# Mutating a minibinder against UDP-N-acetylglucosamine kinase

The starting design is a 76-residue minibinder that lays its second and third helices against a mostly helical surface of its target, a bacterial UDP-N-acetylglucosamine kinase.

Target sequence: MYSLNTEHFLYPEYKKIVFKTVGIRGAENEDKKIIIIAGPNGAGKTTFALEYLPKEASCPVFVNADLIAFGISPLIPEAEDFHAGRLMLEEIKRHAQGGESFAFETTLSGRTYAYMIPKWQRMGYKINLIFLYLPEVALAIERVKNRVRQGGHNVLEQVIIRRFEKGWYNFLNIYKPLADAWILFDNSGEKPTLLEEGKKE

Starting design: MLKEILELLRKINSKENPSKEEIDRDYEIFESAYIIFMKKFEDFEKNGGDEKEGKILLDQFGEFEDLFRIFVFKFI

Predicted starting complex, target first:
């Protein structure tokens, strides 16, 4: 749980935009919410979550990307990785069943959350989607390589490419129409740049 | 072989009100399938398989991931 890192104020403009669009802080009578932090491998999802999910927001729980790392690295022993993947998905399910606001990250390259989002909405959740865009898959690959140099394991470039392409397609065609609110940032530079935002009417 | 495995996993996810014993058994089937995929990836890396084979394997694994996540959300 990483709610304590909201004290990094490197991007105040970024926080203001997020609060306005997804209501992390702004609506004191907001119902429970699920914040999906999406984007390709290397898009900066974990950094975004740690720096911009303020502890005073109605979302004190962040399910760590490493905990949802099912299939991220084939170098982890197979049985332990598989069971860890189950436990991480169970944690998401448990938070949703408990009626708690929480956040998690994903590439959106699969279709699982198209199955789950309507169920969560019927449970009373508002689904807030933040997509961290990278303009080129080459940048995603480069950023993953830099992360691997810091002690991480490599992700196959073909996997990065597939997830990059499918995640973007699925965001546009499946997940943006399903979400209650969404915001799209270009996260290729030092600071995120707003590209698009919206709410379901 | 992988196609038959995915068909079996789809049938598992179509069950209505499976018993706890069925769920436990089906979880073990997902685990076995996962291990088969990991061995396929290992073999592909060792042998340097062609790009088309790699793409098919990746698409099949993507479907496995979706099926497993649905299984956990529905039954676990």
């Amino acid at each position: 749980m990483y709610s304590l890192n909201t004290e990094h104020f490197l991007y105040p403009e970024y926080k203001k935009i997020v609060f306005k669009t997804v209501g992390i802080r702004g609506a004191e009578n907001e119902d429970k919410k699920i914040i999906i932090i999406a984007g390709p491998n290397g898009a900066g999802k974990t950094t975004f979550a740690l720096e911009y999910l303020p502890k005073e927001a109605s979302c004190p729980v962040f399910v760590n990307a490493d905990l949802i790392a099912f299939g991220i690295s084939p170098l982890i022993p197979e049985a332990e990785d598989f069971h860890a993947g189950r436990l991480m998905l169970e944690e998401i399910k448990r938070h949703a069943q408990g009626g708690e606001s929480f956040a998690f990250e994903t590439t959106l390259s699969g279709r699982t959350y198209a199955y789950m989002i309507p169920k969560w909405q019927r449970m009373g959740y508002k689904i807030n989607l933040i997509f961290l865009y990278l303009p080129e898959v080459a940048l995603a690959i480069e950023r993953v390589k830099n992360r691997v140099r810091q002690g991480g394991h490599n992700v196959l470039e073909q996997v990065i490419i597939r997830r990059f392409e499918k995640g973007w397609y699925n965001f546009l065609n499946i997940y943006k129409p399903l979400a209650d609110a969404w915001i799209l940032f270009d996260n290729s530079g030092e600071k995120p740049t707003l590209l698009e935002e919206g709410k379901k009417e | 072989m992988l196609k038959e495995i995915l068909e079996l996993l789809r049938k598992i996810n179509s069950k209505e009100n499976p018993s706890k014993e069925e769920i436990d058994r089906d979880y073990e089937i997902f685990e076995s399938a996962y291990i088969i995929f990991m061995k396929k990836f290992e073999d592909f890396e060792k042998n340097g398989g062609d790009e088309k084979e790699g793409k098919i394997l990746l698409d099949q694994f993507g479907e496995f991931e979706d099926l497993f996540r649905i299984f956990v959300f529905k039954f676990i």

Binder helix 2 sits by the target's Phe82 and His83, while helix 3 runs from target Arg162 past Thr112 to Leu89 and Lys93. All structures and binding effects here are computed, not measured.

## D66F and F73I

Is this pair a help, a hindrance or neither for binding? A major hindrance, by prediction. Binder Asp66 originally hydrogen-bonds to the target's Arg111 backbone and Thr112, while binder Phe73 nestles among target Leu89, Ile92, Tyr113 and Met116. The candidate cannot be placed reliably, and neither mutation can be blamed alone. The starting design stays.

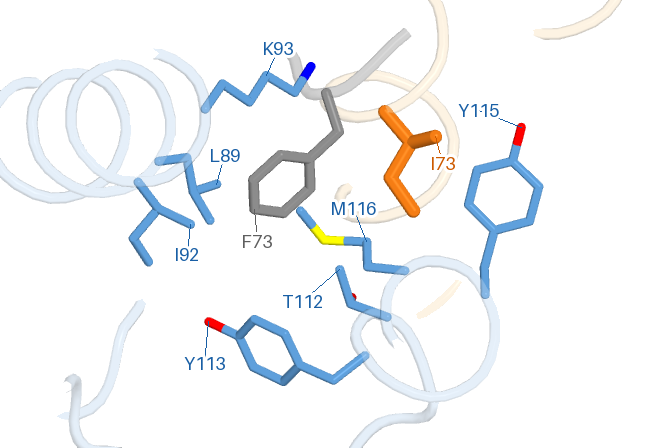
F73I, with the old side chain gray, the new one orange and target residues, including Leu89, Tyr113 and Met116, blue. Each close-up shows one of several predicted models, with close polar atoms joined by dashes; the text goes by what most predictions agree on, which may be fewer bonds.

## E31M and D66Y

Would these mutations be a gain or a loss? A large predicted loss, so both are dropped. They remove the binder carboxylates that hydrogen-bond to target His83 and Thr112, respectively. Either removal could matter, but no dependable complex emerges to inspect.

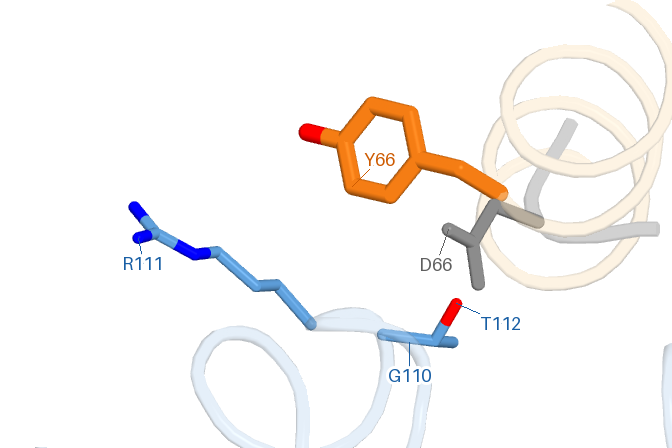
D66Y beside target Gly110, Arg111 and Thr112.

## Y34K

Is the Y34K candidate a stronger binder than the best design so far? No, it is predicted to be far weaker, and is set aside. On helix 2, binder Tyr34 touches target Phe70, Glu78 and Phe82 and hydrogen-bonds to Asp81. Lysine's placement is uncertain, but the nearby acids apparently cannot compensate for the lost ring.

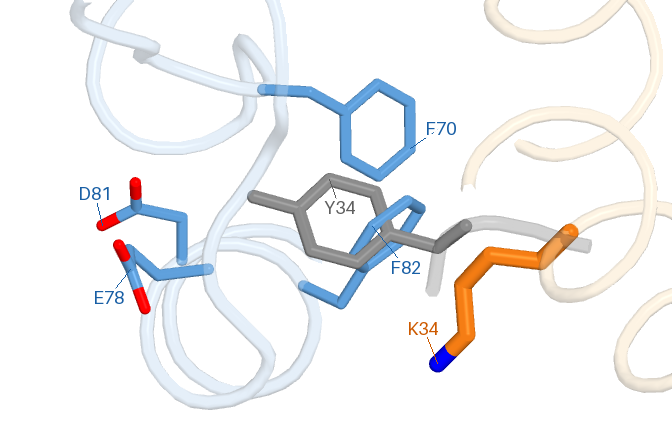
Y34K among target Phe70, Glu78, Asp81 and Phe82.

## I76M

Does I76M help, hinder or do neither? It is predicted to help, and is carried forward. At the binder's tail, Ile76 touches target Arg86 and Glu90, whereas methionine touches only Arg86. An unbranched chain may lie more comfortably along the arginine.

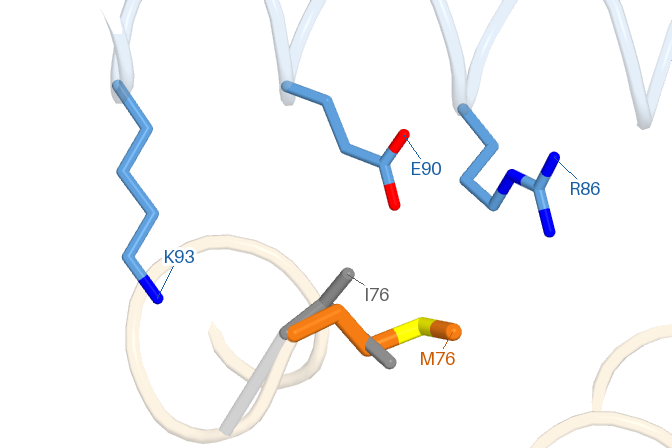
I76M near target Arg86, Glu90 and Lys93.

## F64L and V72S

Would binding gain or lose from this pair? It is expected to lose heavily, and neither is kept. On helix 3, binder Phe64 only grazes target Phe82, while binder Val72 rests against target Leu89 and Glu90. Serine may leave that leucine poorly covered, but without a trustworthy structure or separate variants the cause stays open.

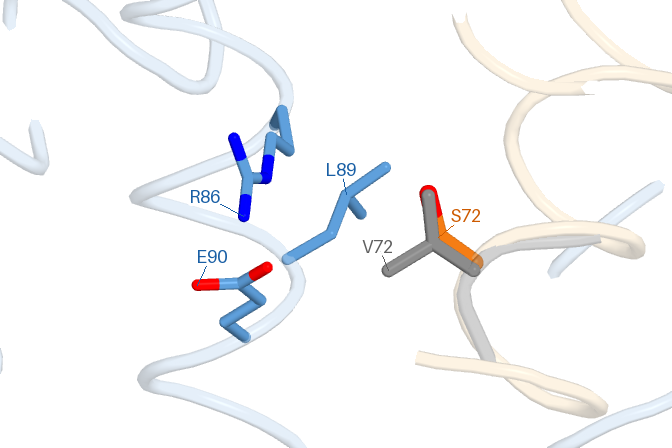
V72S beside target Arg86, Leu89 and Glu90.

## F44Y

Does the F44Y candidate bind more strongly than the best design so far? Yes, in the prediction, so F44Y joins I76M. Either ring, on helix 2, merely brushes target Gln158, leaving the gain unexplained locally. Elsewhere, binder Phe73 now reaches target Trp120, which may contribute.

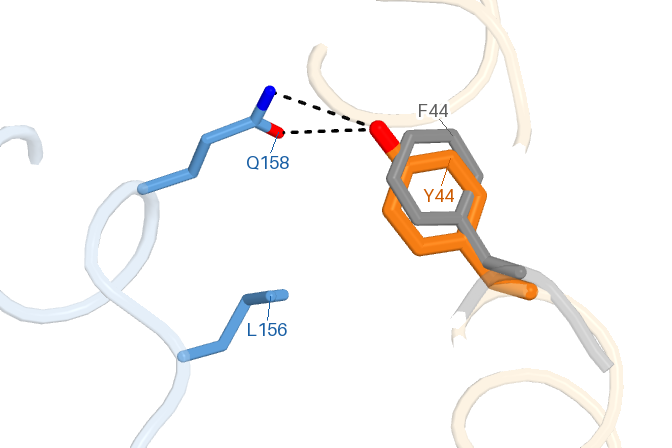
F44Y near target Leu156 and Gln158.

## Y34K on top of F44Y and I76M

What is the verdict on Y34K in this background? Again a severe predicted hindrance, and it is discarded. Binder Tyr34 here leans on target Glu78 and Phe82, and the lysine candidate has no reliable placement. The retained mutations do not seem to make the ring dispensable.

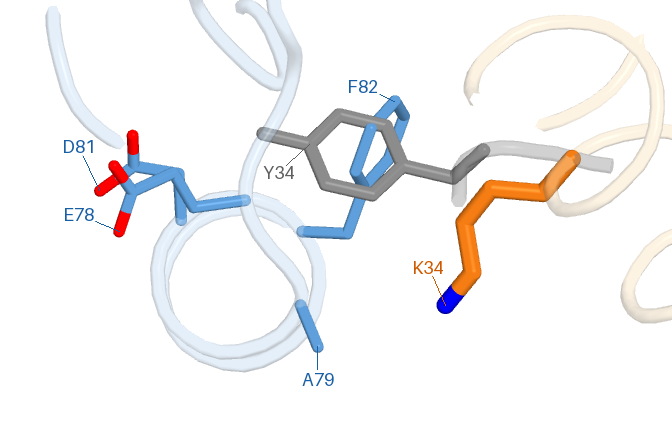
Y34K among target Glu78, Ala79, Asp81 and Phe82.

## M76D

Would M76D be a gain or a loss? A computed loss, so binder Met76 stays. Aspartate turns the contact with target Arg86 into a salt bridge, and its backbone hydrogen-bonds to target Lys93. It also sits close to target Glu90, and repulsion between the acids probably outweighs those additions.

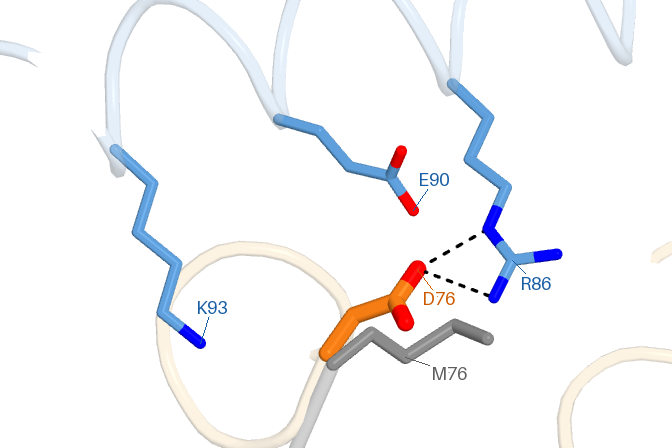
M76D with target Arg86, Glu90 and Lys93.

## F61V

Is the F61V candidate stronger than the best design so far? No, predicted binding is about equal, and it is not adopted. On helix 3, binder Phe61 skims target Phe70 and Ile72. Valine settles against Ile72, but binder Leu58 and Val72 lose touch with target Val159 and Glu90, respectively, so the changes may cancel.

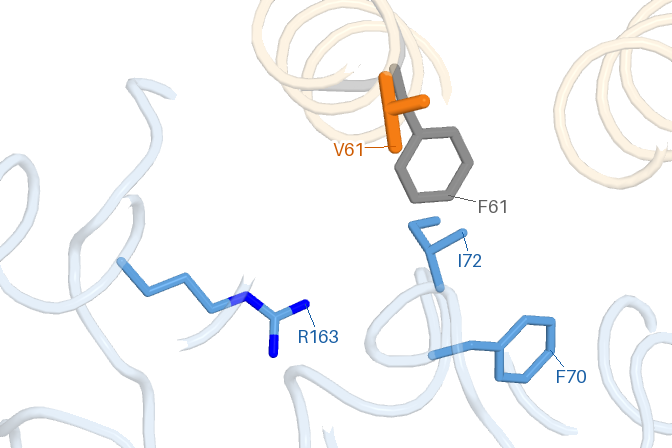
F61V near target Phe70, Ile72 and Arg163.

## R69H

Is R69H a help, a hindrance or neither? Neither, really, as modelled, so arginine stays. Binder Arg69, on helix 3, lies against target Leu89 and Thr112. Histidine keeps those contacts and adds hydrogen bonds to target Thr112 and the Ile68 backbone. These may only repay the cost of taking polar groups out of water.

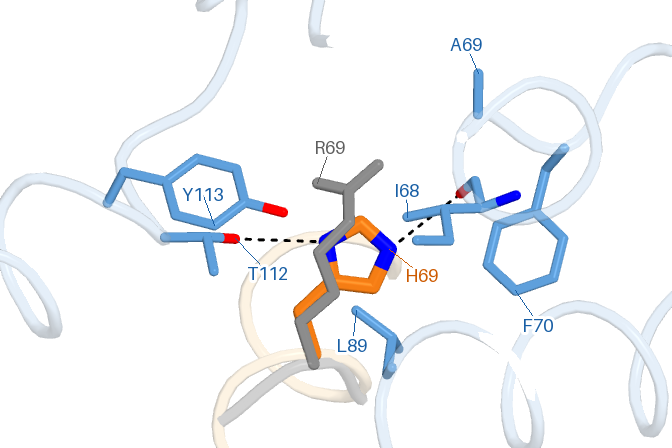
R69H among target Ile68, Leu89 and Thr112.

## M38I

Would M38I bring a gain or a loss? A large loss in predicted binding, and it is rejected. Binder Met38 reaches from helix 2 to target Glu78. Isoleucine meets target Pro77 instead, and binder Phe73 parts from target Trp120. The shorter, branched chain may shift how the whole binder sits.

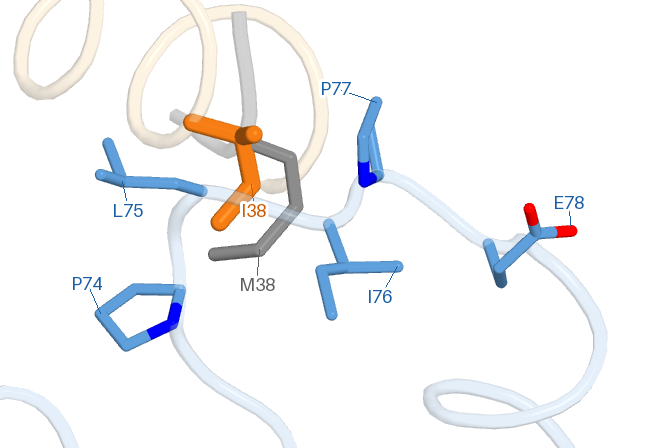
M38I beside target Pro77 and Glu78.

## D66Q

Does D66Q make a stronger binder than the best design so far? No, a far weaker one by prediction, so aspartate stays. Binder Asp66 fits against target Gly110 and Arg111, hydrogen-bonding to the Arg111 and Thr112 backbone and the Thr112 side chain. Glutamine retains only the Arg111 bond, and the binder loses contacts with target Tyr115 and Trp120 despite new ones at Leu67 and Ile68. A short carboxylate likely suits these backbone amides better.

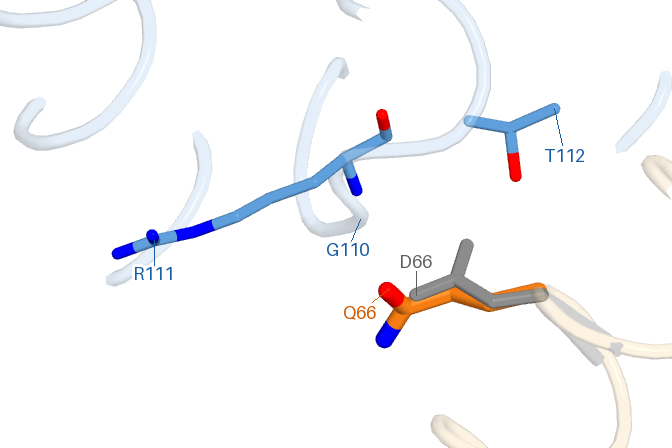
D66Q against target Gly110, Arg111 and Thr112.

## Y34E

Does Y34E help, hinder or do neither? It greatly hinders computed binding, and is dropped. Glutamate keeps tyrosine's contact with target Phe82 but not Glu78, and binder Phe73 loses target Trp120. Since both charges fare badly at position 34, the missing aromatic ring is the likeliest common cause.

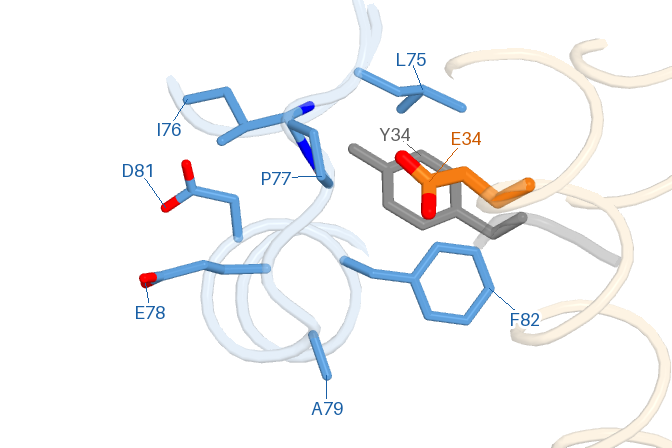
Y34E near target Glu78, Asp81 and Phe82.

## E51K and R69Q

Would this pair be a gain or a loss? A predicted gain, and both are carried forward. Binder position 51 has no lasting target contact with either residue. Binder Gln69 keeps arginine's contacts with target Leu89 and Thr112 and adds a hydrogen bond to Thr112, while binder Tyr34 and Ile70 pick up target Phe70 and Thr112, respectively. Histidine also bonds to Thr112 without benefit, so that bond is a doubtful explanation, and neither mutation earns sole credit.

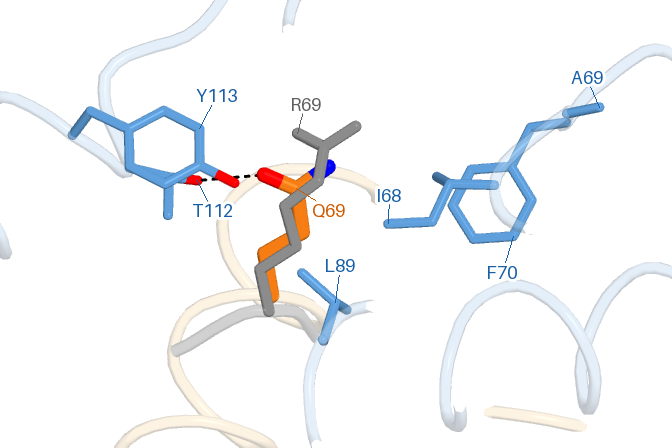
R69Q among target Leu89, Thr112 and Tyr113.

## F41L

Is the F41L candidate stronger than the best design so far? Yes, it is modelled as stronger, and is kept. Binder Phe41 presses on target Leu156, whereas leucine only grazes Leu156 and Val159. The smaller side chain may let helix 2 settle closer: binder Tyr44 now meets target Gln158, and binder Glu45 touches target Leu156 and hydrogen-bonds to the Glu157 backbone.

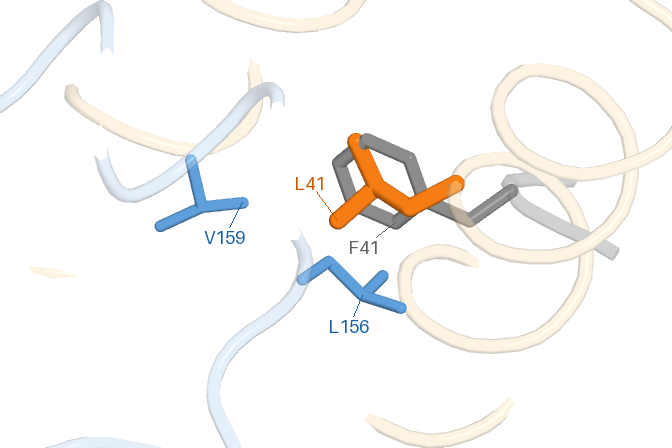
F41L beside target Leu156 and Val159.

## M76Y

What is the verdict on M76Y? Predicted binding hardly changes, so methionine remains. Tyrosine keeps the contact with target Arg86 and adds Glu90, while binder Tyr27 gains a hydrogen bond to that arginine. The tail seems to tolerate a large neutral side chain without profiting from the extra contact.

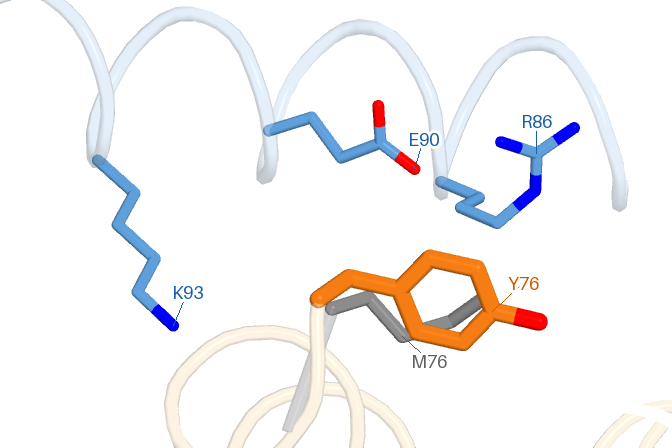
M76Y near target Arg86, Glu90 and Lys93.

## Y27W and L41Y

Would binding gain or lose from these mutations? It is predicted to lose, and neither is kept. Binder Trp27 still covers target Phe82, His83 and Arg86 but lacks tyrosine's hydrogen bond to His83. Binder Tyr41 reaches target Ile72 and Leu156, while binder Tyr44 and Glu45 let go of target Gln158 and Glu157. The lost bond, the restored bulk or both could be responsible.

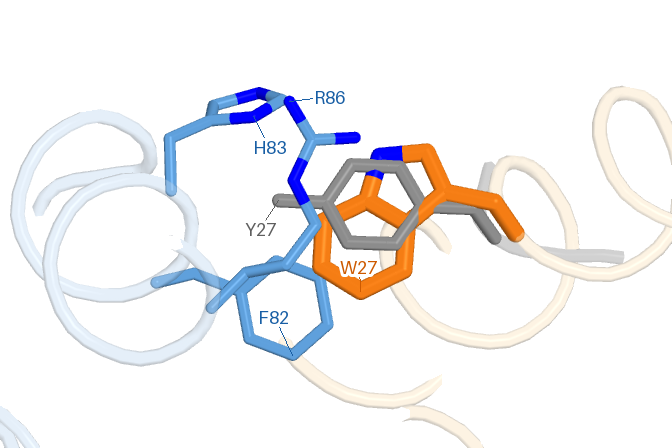
Y27W against target Phe82, His83 and Arg86.

## L58P and D66A

Does this pair yield a stronger binder than the best design so far? No, it is expected to be weaker, and is set aside. At binder position 58, proline stays against target Gln158 and Arg162 but loses Val159, and may strain helix 3. Binder Ala66 scarcely reaches target Arg111 and Thr112 and lacks aspartate's hydrogen bonds. The effects cannot be separated.

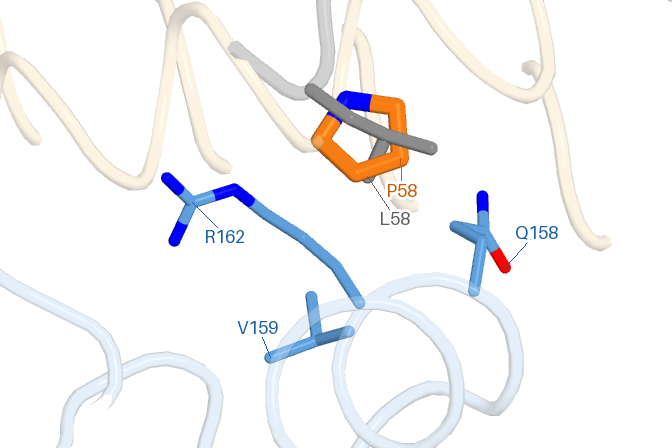
L58P beside target Gln158, Val159 and Arg162.

## What this target wants from a binder

The best design overall carries F41L, F44Y, E51K, R69Q and I76M. Its interface is modelled with confidence, and its predicted binding is far better than the starting design's.

Final sequence: MLKEILELLRKINSKENPSKEEIDRDYEIFESAYIIFMKKLEDYEKNGGDKKEGKILLDQFGEFEDLFQIFVFKFM

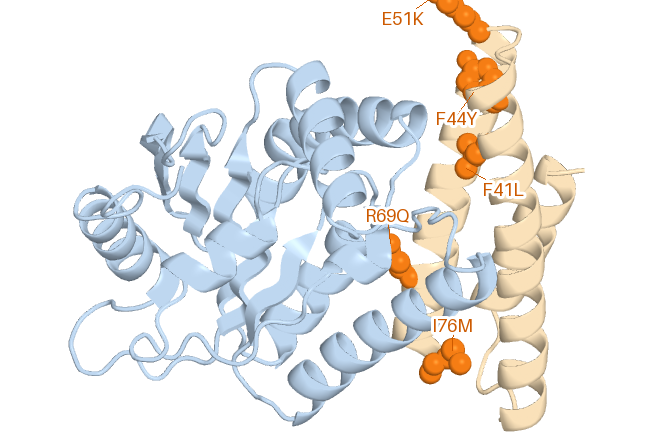
The final complex, with the target pale blue, the binder pale orange and side chains that differ from the start as orange spheres.

The predictions favor keeping binder Asp66 as a short hydrogen-bond acceptor for target Arg111 and Thr112, binder Tyr34 as an aromatic surface against target Glu78 and Phe82, and binder Met38 as a flexible, unbranched neighbor of Glu78. Binder Val72 and Phe73 supply hydrophobic cover around target Leu89, and binder Tyr27 hydrogen-bonds to target His83, although these are varied only in paired mutations. Salt bridges from binder Asp59 and Glu65 to target Arg162 and Arg163 persist but are untested.

Around that core, the predictions favor leucine over phenylalanine at binder position 41, tyrosine at 44, neutral methionine or tyrosine at 76, and Gln69 together with Lys51. They disfavor a charge at 34, branched isoleucine at 38, replacing Asp66, and an acid at 76 beside target Glu90. An added hydrogen bond or salt bridge does not by itself promise stronger predicted binding.